# Side-chain swaps in an antibody Fv against a DUF6968 protein

Target, a DUF6968 family protein from Burkholderiales (possibly a single domain): MPRTALRRIIAKRTYDLAAESGTGSRPVTLAISEPQREPGSGSYRCFYRIAGLQYPVLRYAAGADAVQALLLATVNAASLLYTSDEWKQGRLTQHGSRNLDLPAISRVFGEAVPDKTLELVV

Starting Fv: VH: EVQLVESGGGLVQPGGSLRLSCAASGFTLRNYTIHWVRQAPGKGLEWVASINARSGSTSYADSVKGRFTISADTSKNTAYLQMNSLRAEDTAVYYCARDDHNGEDDDYIYLGGLHYWGQGTLVTVSS VL: DIQMTQSPSSLSASVGDRVTITCRASQSIEFALAWYQQKPGKAPKLLIYSADELYSGVPSRFSGSRSGTDFTLTISSLQPEDFATYYCQQYDSSPYTFGQGTKVEIK

The two are predicted to dock like this:
């Protein structure tokens, strides 16, 4: 079995998604994998998965090292969750709160810190 | 070492039924998703159905919904495609294939792709 | 359903040529795209997964790329064993549709 197609999950979290009918809920899961150095280039990729939304996500963030790739993956996952239709509709929560306990870009809730991290291309 | 062997193809009349088997060896079926992909003579590949062998969760192409049923028997390490109400356009070589994506794996993210394929079994639907 | 529009449907090329095959997805599939090679009478063989990840044992002359919903398979210097039909497949959401295929023939 080639191992290049597998990425070990190093962090997981589950959120609650209320049904549109108003009855019951189902899980939305965020999984973040171990950043891995790509052969030949020296850059790192950190894959993450969001399952349970209408539009499921499998993406990666790239970084100059494992820390940068992990941080960008986490910020990107937060952005996707906070901009999802499910969250905007108030259906996506953690223990009943719309605060998903992730690093949030302040622009989502108002302006406090510039949303320029990706523009720095660090 | 990993092998998938299809069987059960043959000649059948329109409206008839046929069951294909996909015998797996070299791996534990329960840990994977199995796909059926078909190819009509001289034509391209068409995805038909898939099953998560652990959960039993299934999906189907619109062209076969209501007529085909994919299933898995983990005790026999074998997946099946029950094909009912067969039509001439179902004539094809049917492949089973394994991806490395199991949506219920708590330890790994699989990046996808159909890594292993059987040799195919021919189904001919003709009067 | 997500349609995969593959082009060209066929091409003629000589050994040593650079060959480019494209697929366009009808909606976002992010990186959930695979490329397969198929020779007559054989099952398909995986070349590229996750849009740009080279499958183990596949020669480095093969590469994949993504720009939005446009995906490209490139063979940098075509070899005699590369004359085959190539397919893309999206696996972002069911049904997991294939492109129509591209036949690469000897010029």
């Amino acid at each position: 079995m080639p191992r290049t197609a597998l990425r070990r999950i190093i962090a997981k979290r589950t959120y609650d998604l209320a049904a549109e009918s108003g009855t019951g809920s189902r899980p939305v899961t965020l999984a973040i994998s171990e950043p891995q150095r790509e052969p030949g280039s020296g850059s790192y990729r950190c894959f993450y998965r969001i399952a349970g939304l209408q539009y499921p996500v499998l993406r990666y963030a790239a970084g100059a090292d494992a820390v940068q790739a992990l941080l960008l993956a986490t910020v990107n996952a937060a952005s996707l969750l906070y901009t999802s239709d499910e969250w905007k509709q108030g259906r996506l929560t953690q223990h009943g709160s719309r605060n998903l306990d992730l690093p949030a870009i302040s622009r989502v809730f108002g302006e406090a810190v510039p949303d320029k991290t990706l523009e720095l291309v660090v | 070492e990993v092998q998938l062997v299809e069987s059960g193809g043959g000649l059948v009349q329109p409206g008839g039924s046929l069951r294909l088997s996909c015998a797996a060896s070299g791996f534990t079926l329960r840990n994977y998703t199995i796909h059926w992909v078909r190819q009509a003579p001289g034509k391209g590949l068409e995805w038909v159905a898939s099953i998560n062998a652990r959960s039993g969760s299934t999906s189907y192409a619109d062209s076969v919904k209501g007529r085909f049923t994919i299933s898995a028997d983990t005790s026999k390490n074998t997946a099946y495609l029950q094909m009912n109400s067969l039509r001439a356009e179902d004539t094809a070589v049917y492949y089973c294939a394994r991806d490395d994506h199991n949506g219920e794996d708590d330890d790994y993210i699989y990046l996808g792709g159909l890594h292993y394929w059987g040799q195919g079994t021919l189904v001919t639907v003709s009067s | 359903d997500i349609q995969m529009t593959q082009s060209p449907s066929s091409l003629s090329a000589s050994v040593g040529d650079r060959v480019t095959i494209t697929c366009r997805a009808s909606q976002s599939i992010e990186f959930a795209l695979a490329w397969y090679q198929q020779k007559p009478g054989k099952a398909p063989k995986l070349l590229i997964y996750s849009a740009d990840e080279l499958y183990s044992g596949v020669p480095s002359r093969f590469s994949g790329s993504r720009s939005g919903t446009d995906f490209t398979l490139t063979i940098s210097s075509l070899q005699p064993e590369d004359f085959a039909t190539y397919y893309c497949q999206q696996y972002d959401s069911s049904p997991y549709t294939f492109g129509q295929g591209t036949k690469v023939e000897i010029k």

The site joins the target's N-terminal stretch to strands carrying R45, F47, R49 and Y60. On the heavy chain (HC), CDR-H3 residues D107, I109 and L111 form backbone hydrogen bonds with target I9, R7 and A5. On the light chain (LC), D52 and E53 form salt bridges with target R45.

Numbering is sequential along each chain. All structures and binding outcomes here are computed predictions, not measurements. Each mutant is built on and compared with the reference, the best design so far.

## 1. LC F31→L + S93→R

LC F31, in CDR-L1, rests against target Y60, while LC S93, in CDR-L3, has no stable contact. The pair is expected to strengthen the complex and becomes the reference. LC L31 still meets target Y60, and LC R93 finds no partner. The contacts don't explain the gain, and neither swap can be credited alone.

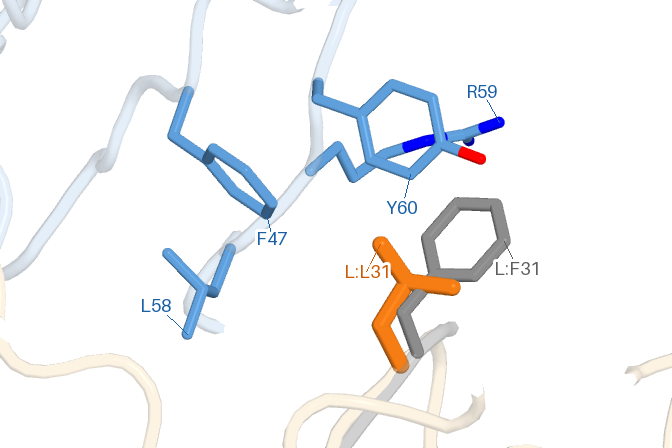
LC F31→L beside target F47, L58, R59 and Y60, with the old side chain gray, the new one orange and target residues blue. Dashes in these pictures mark polar contacts in a single prediction; some don't hold up in repeat predictions, and the text doesn't count them.

## 2. HC D100→Y + LC D52→A

HC D100, in CDR-H3, lies against target T4, and LC D52, in CDR-L2, pairs with target R45. Together the swaps badly hurt predicted binding and are dropped. No reliable pose emerges. The lost salt bridge or the bulky tyrosine could be responsible.

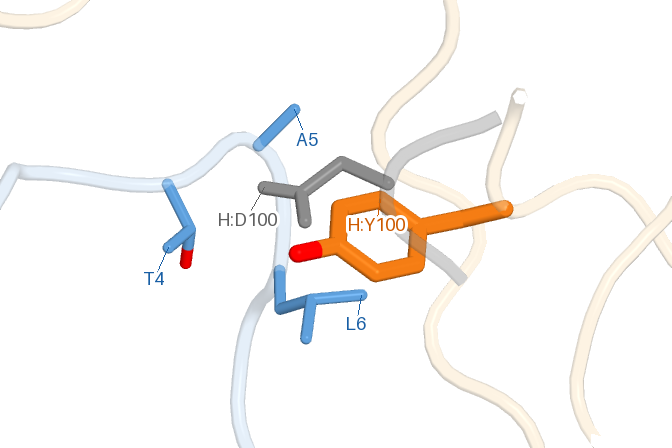
HC D100→Y, overlaid on the reference pose, near target T4, A5 and L6.

## 3. LC A32→Y

LC A32, in CDR-L1, makes no lasting target contact. In predicted binding, tyrosine is neither a gain nor a loss, so alanine stays. The ring reaches target L58, but that contact alone seems to add little.

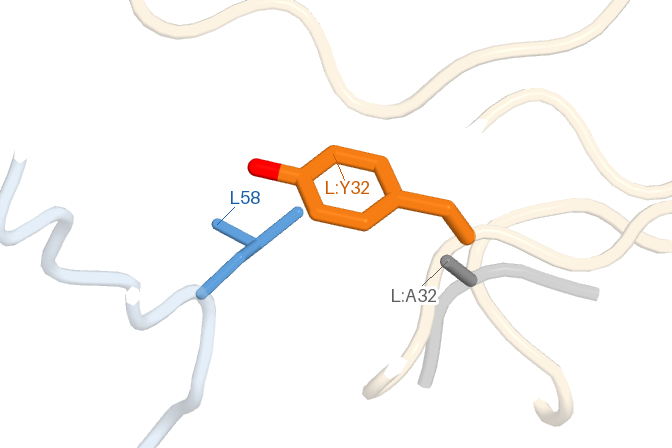
LC A32→Y beside target L58.

## 4. LC S50→P

LC S50, in CDR-L2, grazes target F47. The proline mutant is modelled as a far weaker binder and is discarded. Its placement is uncertain. Proline restricts the backbone and removes an amide hydrogen, which may distort the loop facing target R45.

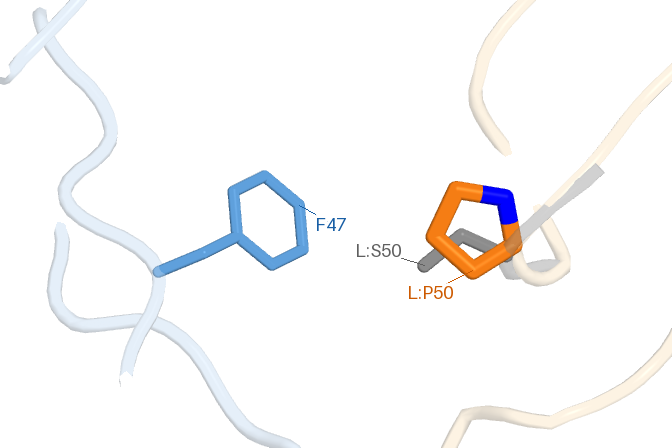
LC S50→P, overlaid on the reference pose, near target F47.

## 5. HC Y110→D + L111→I

In CDR-H3, Y110 leans on target L6, while L111 bonds to the target A5 backbone and nestles against A5, R7, F47 and L58. The swaps are expected to weaken the complex and are not kept. The pose becomes unreliable. Aspartate is a poor partner for leucine, and branched isoleucine may fit differently, but their effects can't be separated.

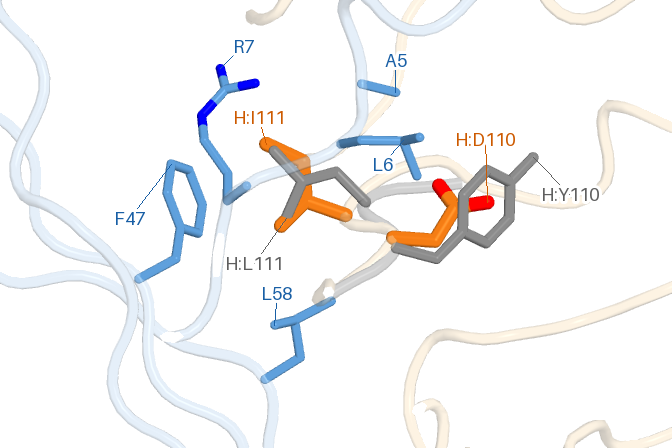
HC Y110→D + L111→I with target A5, L6, R7, F47 and L58.

## 6. HC D100→S

Next is HC D100 alone, which touches target T4. Serine sharply hurts predicted binding, so aspartate stays. No dependable pose results. Since a small replacement suffices to do harm, bulk need not explain mutant 2. The carboxylate may help shape CDR-H3.

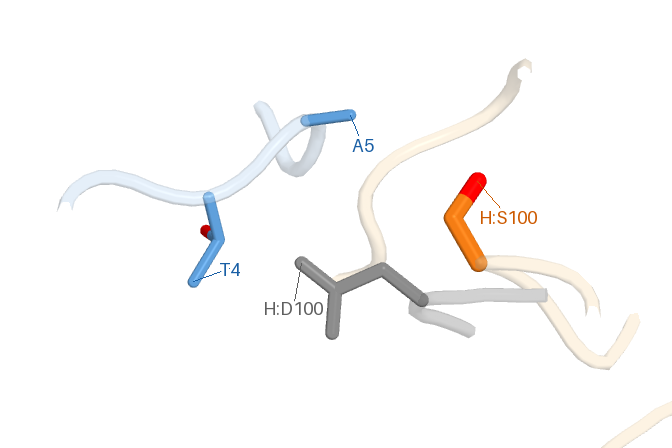
HC D100→S, overlaid on the reference pose, near target T4 and A5.

## 7. LC D92→N

LC D92, in CDR-L3, has no steady partner on the target. Asparagine is a predicted improvement and joins the reference. It brushes target P56, and LC L31 now also reaches target R59. A neutral amide is probably easier than a charge to bring near the nonpolar proline.

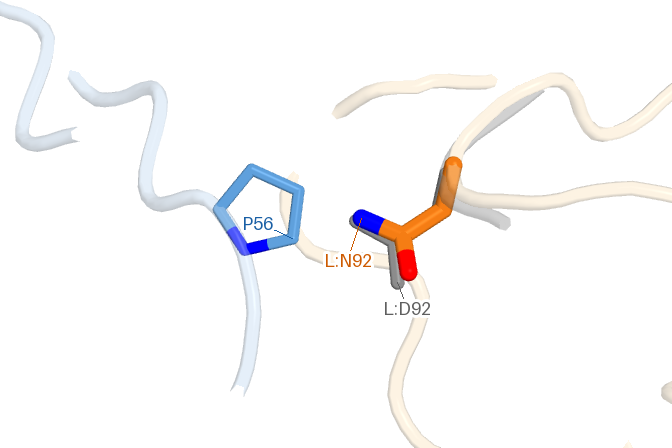
LC D92→N beside target P56.

## 8. HC H115→D

HC H115, late in CDR-H3, sits against target A5. The modelled mutant appears to bind more weakly and is set aside. Aspartate makes no stable contact, so losing the touch on alanine may be the cost in this reference.

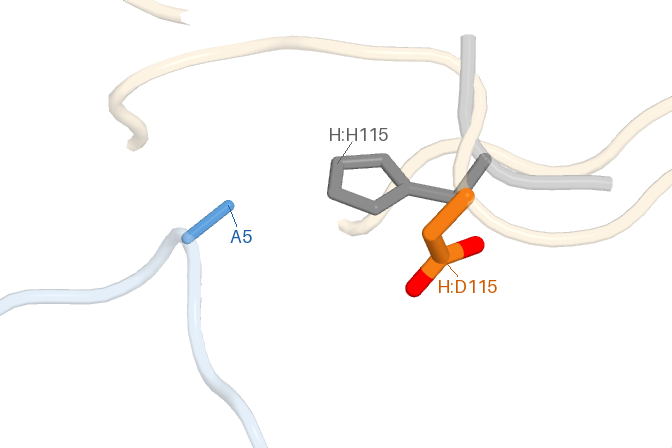
HC H115→D near target A5.

## 9. LC A32→Y

LC A32 still has no steady contact, but the reference now carries LC N92. This time tyrosine is expected to strengthen the complex greatly, and it is carried forward.

The ring covers target P56 and L58. LC N92 hydrogen-bonds to the target P56 backbone, LC E30 meets target V57, and LC L31 adds target L58, while HC Y110 loses a contact with target A5. Only LC D92→N separates this from mutant 3, so the tyrosine and the amide appear to cooperate in seating the LC on this patch.

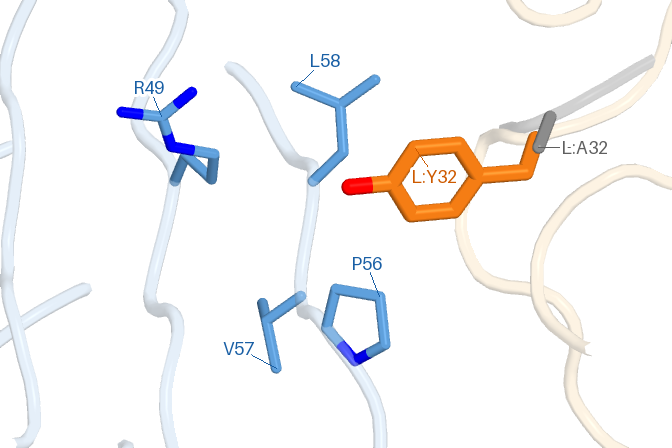
LC A32→Y with target R49, P56, V57 and L58.

## 10. HC H115→D + LC Y55→E

Neither HC H115 nor LC Y55, in CDR-L2, steadily touches the target in the current reference. The pair leaves predicted binding about the same and is not adopted. LC E55 hydrogen-bonds to target T4, HC D100 picks up target L6, and HC D115 has no partner. The new bond may offset a cost, or HC H115 may matter less now that its contact is gone.

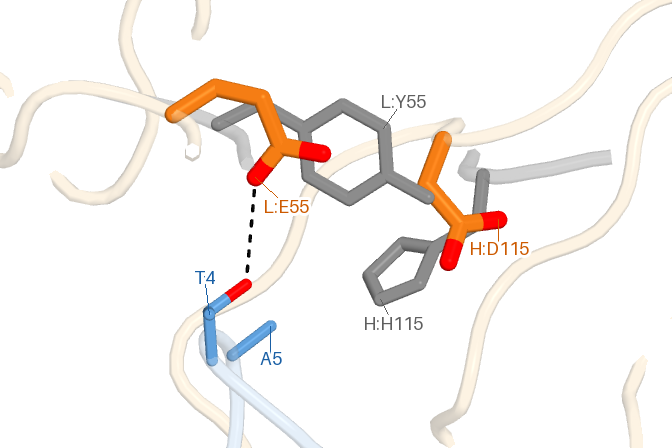
HC H115→D + LC Y55→E near target T4 and A5.

## 11. LC Y55→E

LC Y55, still without a partner, now changes alone. For predicted binding this is neither a step forward nor back, and the reference stands. The bond to target T4 does not recur, suggesting a peripheral position.

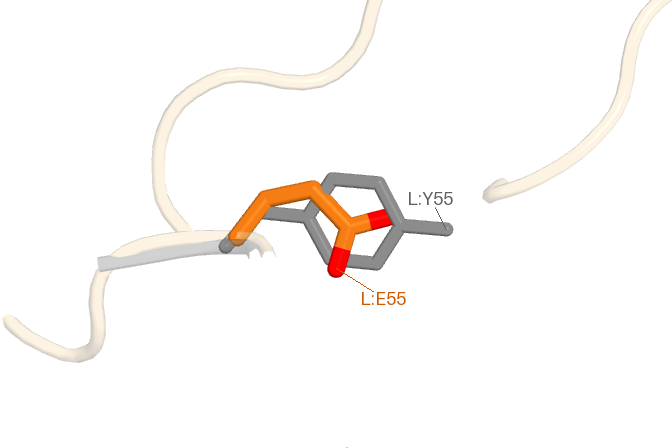
LC Y55→E, with no target residue close enough to draw.

## 12. LC D52→W

LC D52 forms a salt bridge with target R45 and a hydrogen bond with target Y60. The tryptophan mutant is modelled as a much weaker binder and is dropped. Its ring lies against both residues, but both polar bonds are gone. Packing evidently cannot replace the carboxylate, a reading that also fits mutant 2.

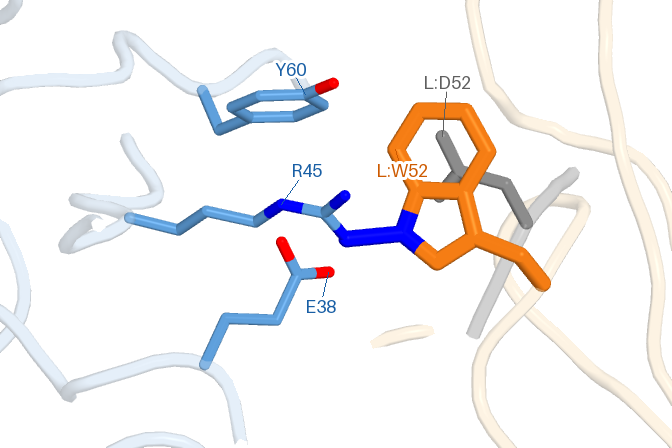
LC D52→W with target E38, R45 and Y60.

## 13. LC L54→G

LC L54, in CDR-L2, has no persistent target contact. Glycine is expected to leave the complex essentially unchanged, and leucine stays. Glycine makes no contact either, though LC Y49 gains one with target T4. The side chain probably contributes little to the interface.

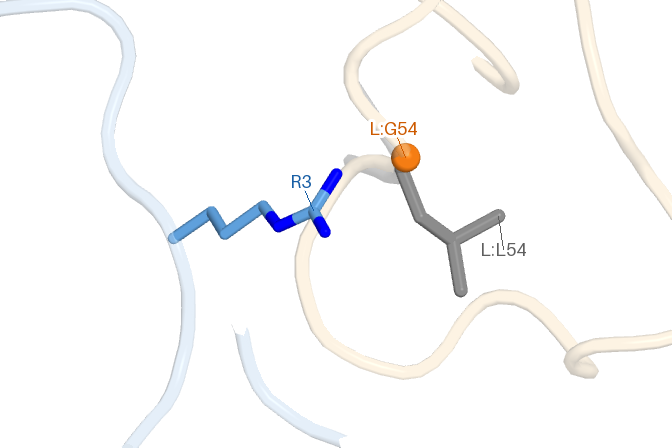
LC L54→G near target R3.

## 14. HC D105→Q + I109→N

In CDR-H3, D105 skims target I9, K12 and R49. HC I109 bonds to the target R7 backbone and tucks against target I9, A31, Y48 and R49. The swaps severely hurt predicted binding and are discarded. No trustworthy pose remains. A polar amide in a largely nonpolar pocket is a plausible cause, as is losing an acid near basic residues.

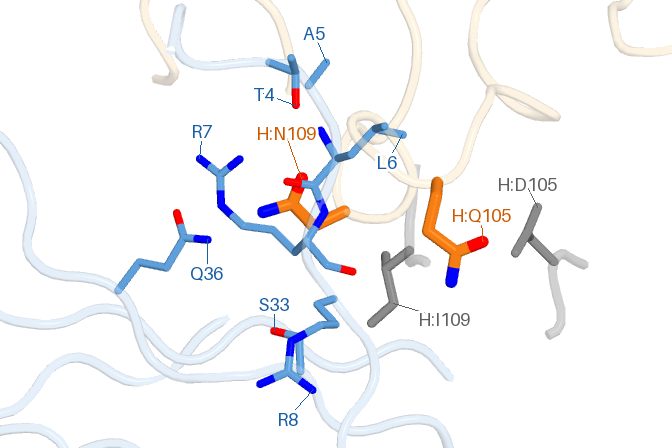
HC D105→Q + I109→N, overlaid on the reference pose, with target T4, A5, L6, R7, R8, S33 and Q36.

## The overall best

Mutant 9, carrying LC F31→L + A32→Y + D92→N + S93→R, has a confidently modelled interface and is predicted to bind far better than the start.

Final sequence: VH: EVQLVESGGGLVQPGGSLRLSCAASGFTLRNYTIHWVRQAPGKGLEWVASINARSGSTSYADSVKGRFTISADTSKNTAYLQMNSLRAEDTAVYYCARDDHNGEDDDYIYLGGLHYWGQGTLVTVSS VL: DIQMTQSPSSLSASVGDRVTITCRASQSIELYLAWYQQKPGKAPKLLIYSADELYSGVPSRFSGSRSGTDFTLTISSLQPEDFATYYCQQYNRSPYTFGQGTKVEIK

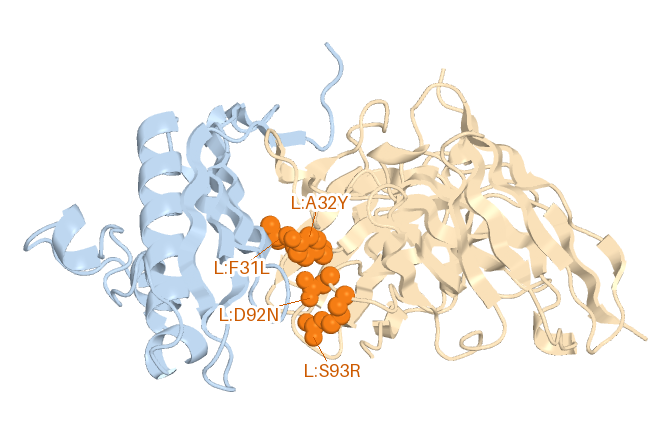
The final complex, with the target pale blue, the binder pale orange and changed side chains as orange spheres.

## What this target wants

The predictions favor a CDR-H3 that pairs backbone to backbone with target A5, R7 and I9, with hydrophobic side chains at HC 109 and 111 and an aromatic at HC 110, although these were only changed in paired swaps. They also favor aspartate at HC 100.

Acids suit the basic surroundings. LC D52 pairs with target R45, and in the final model HC E104, HC D106, LC E30 and LC E53 pair with target R49, K12, R59 and R3/R7/R45, respectively.

On target P56 to Y60, the models prefer LC Y32 together with a neutral amide at LC 92, alongside LC L31. LC 54 and 55 look tolerant. The changes to avoid are proline at LC 50, loss of the acid at HC 100 or LC 52, and probably polar replacements in the hydrophobic stretch of CDR-H3.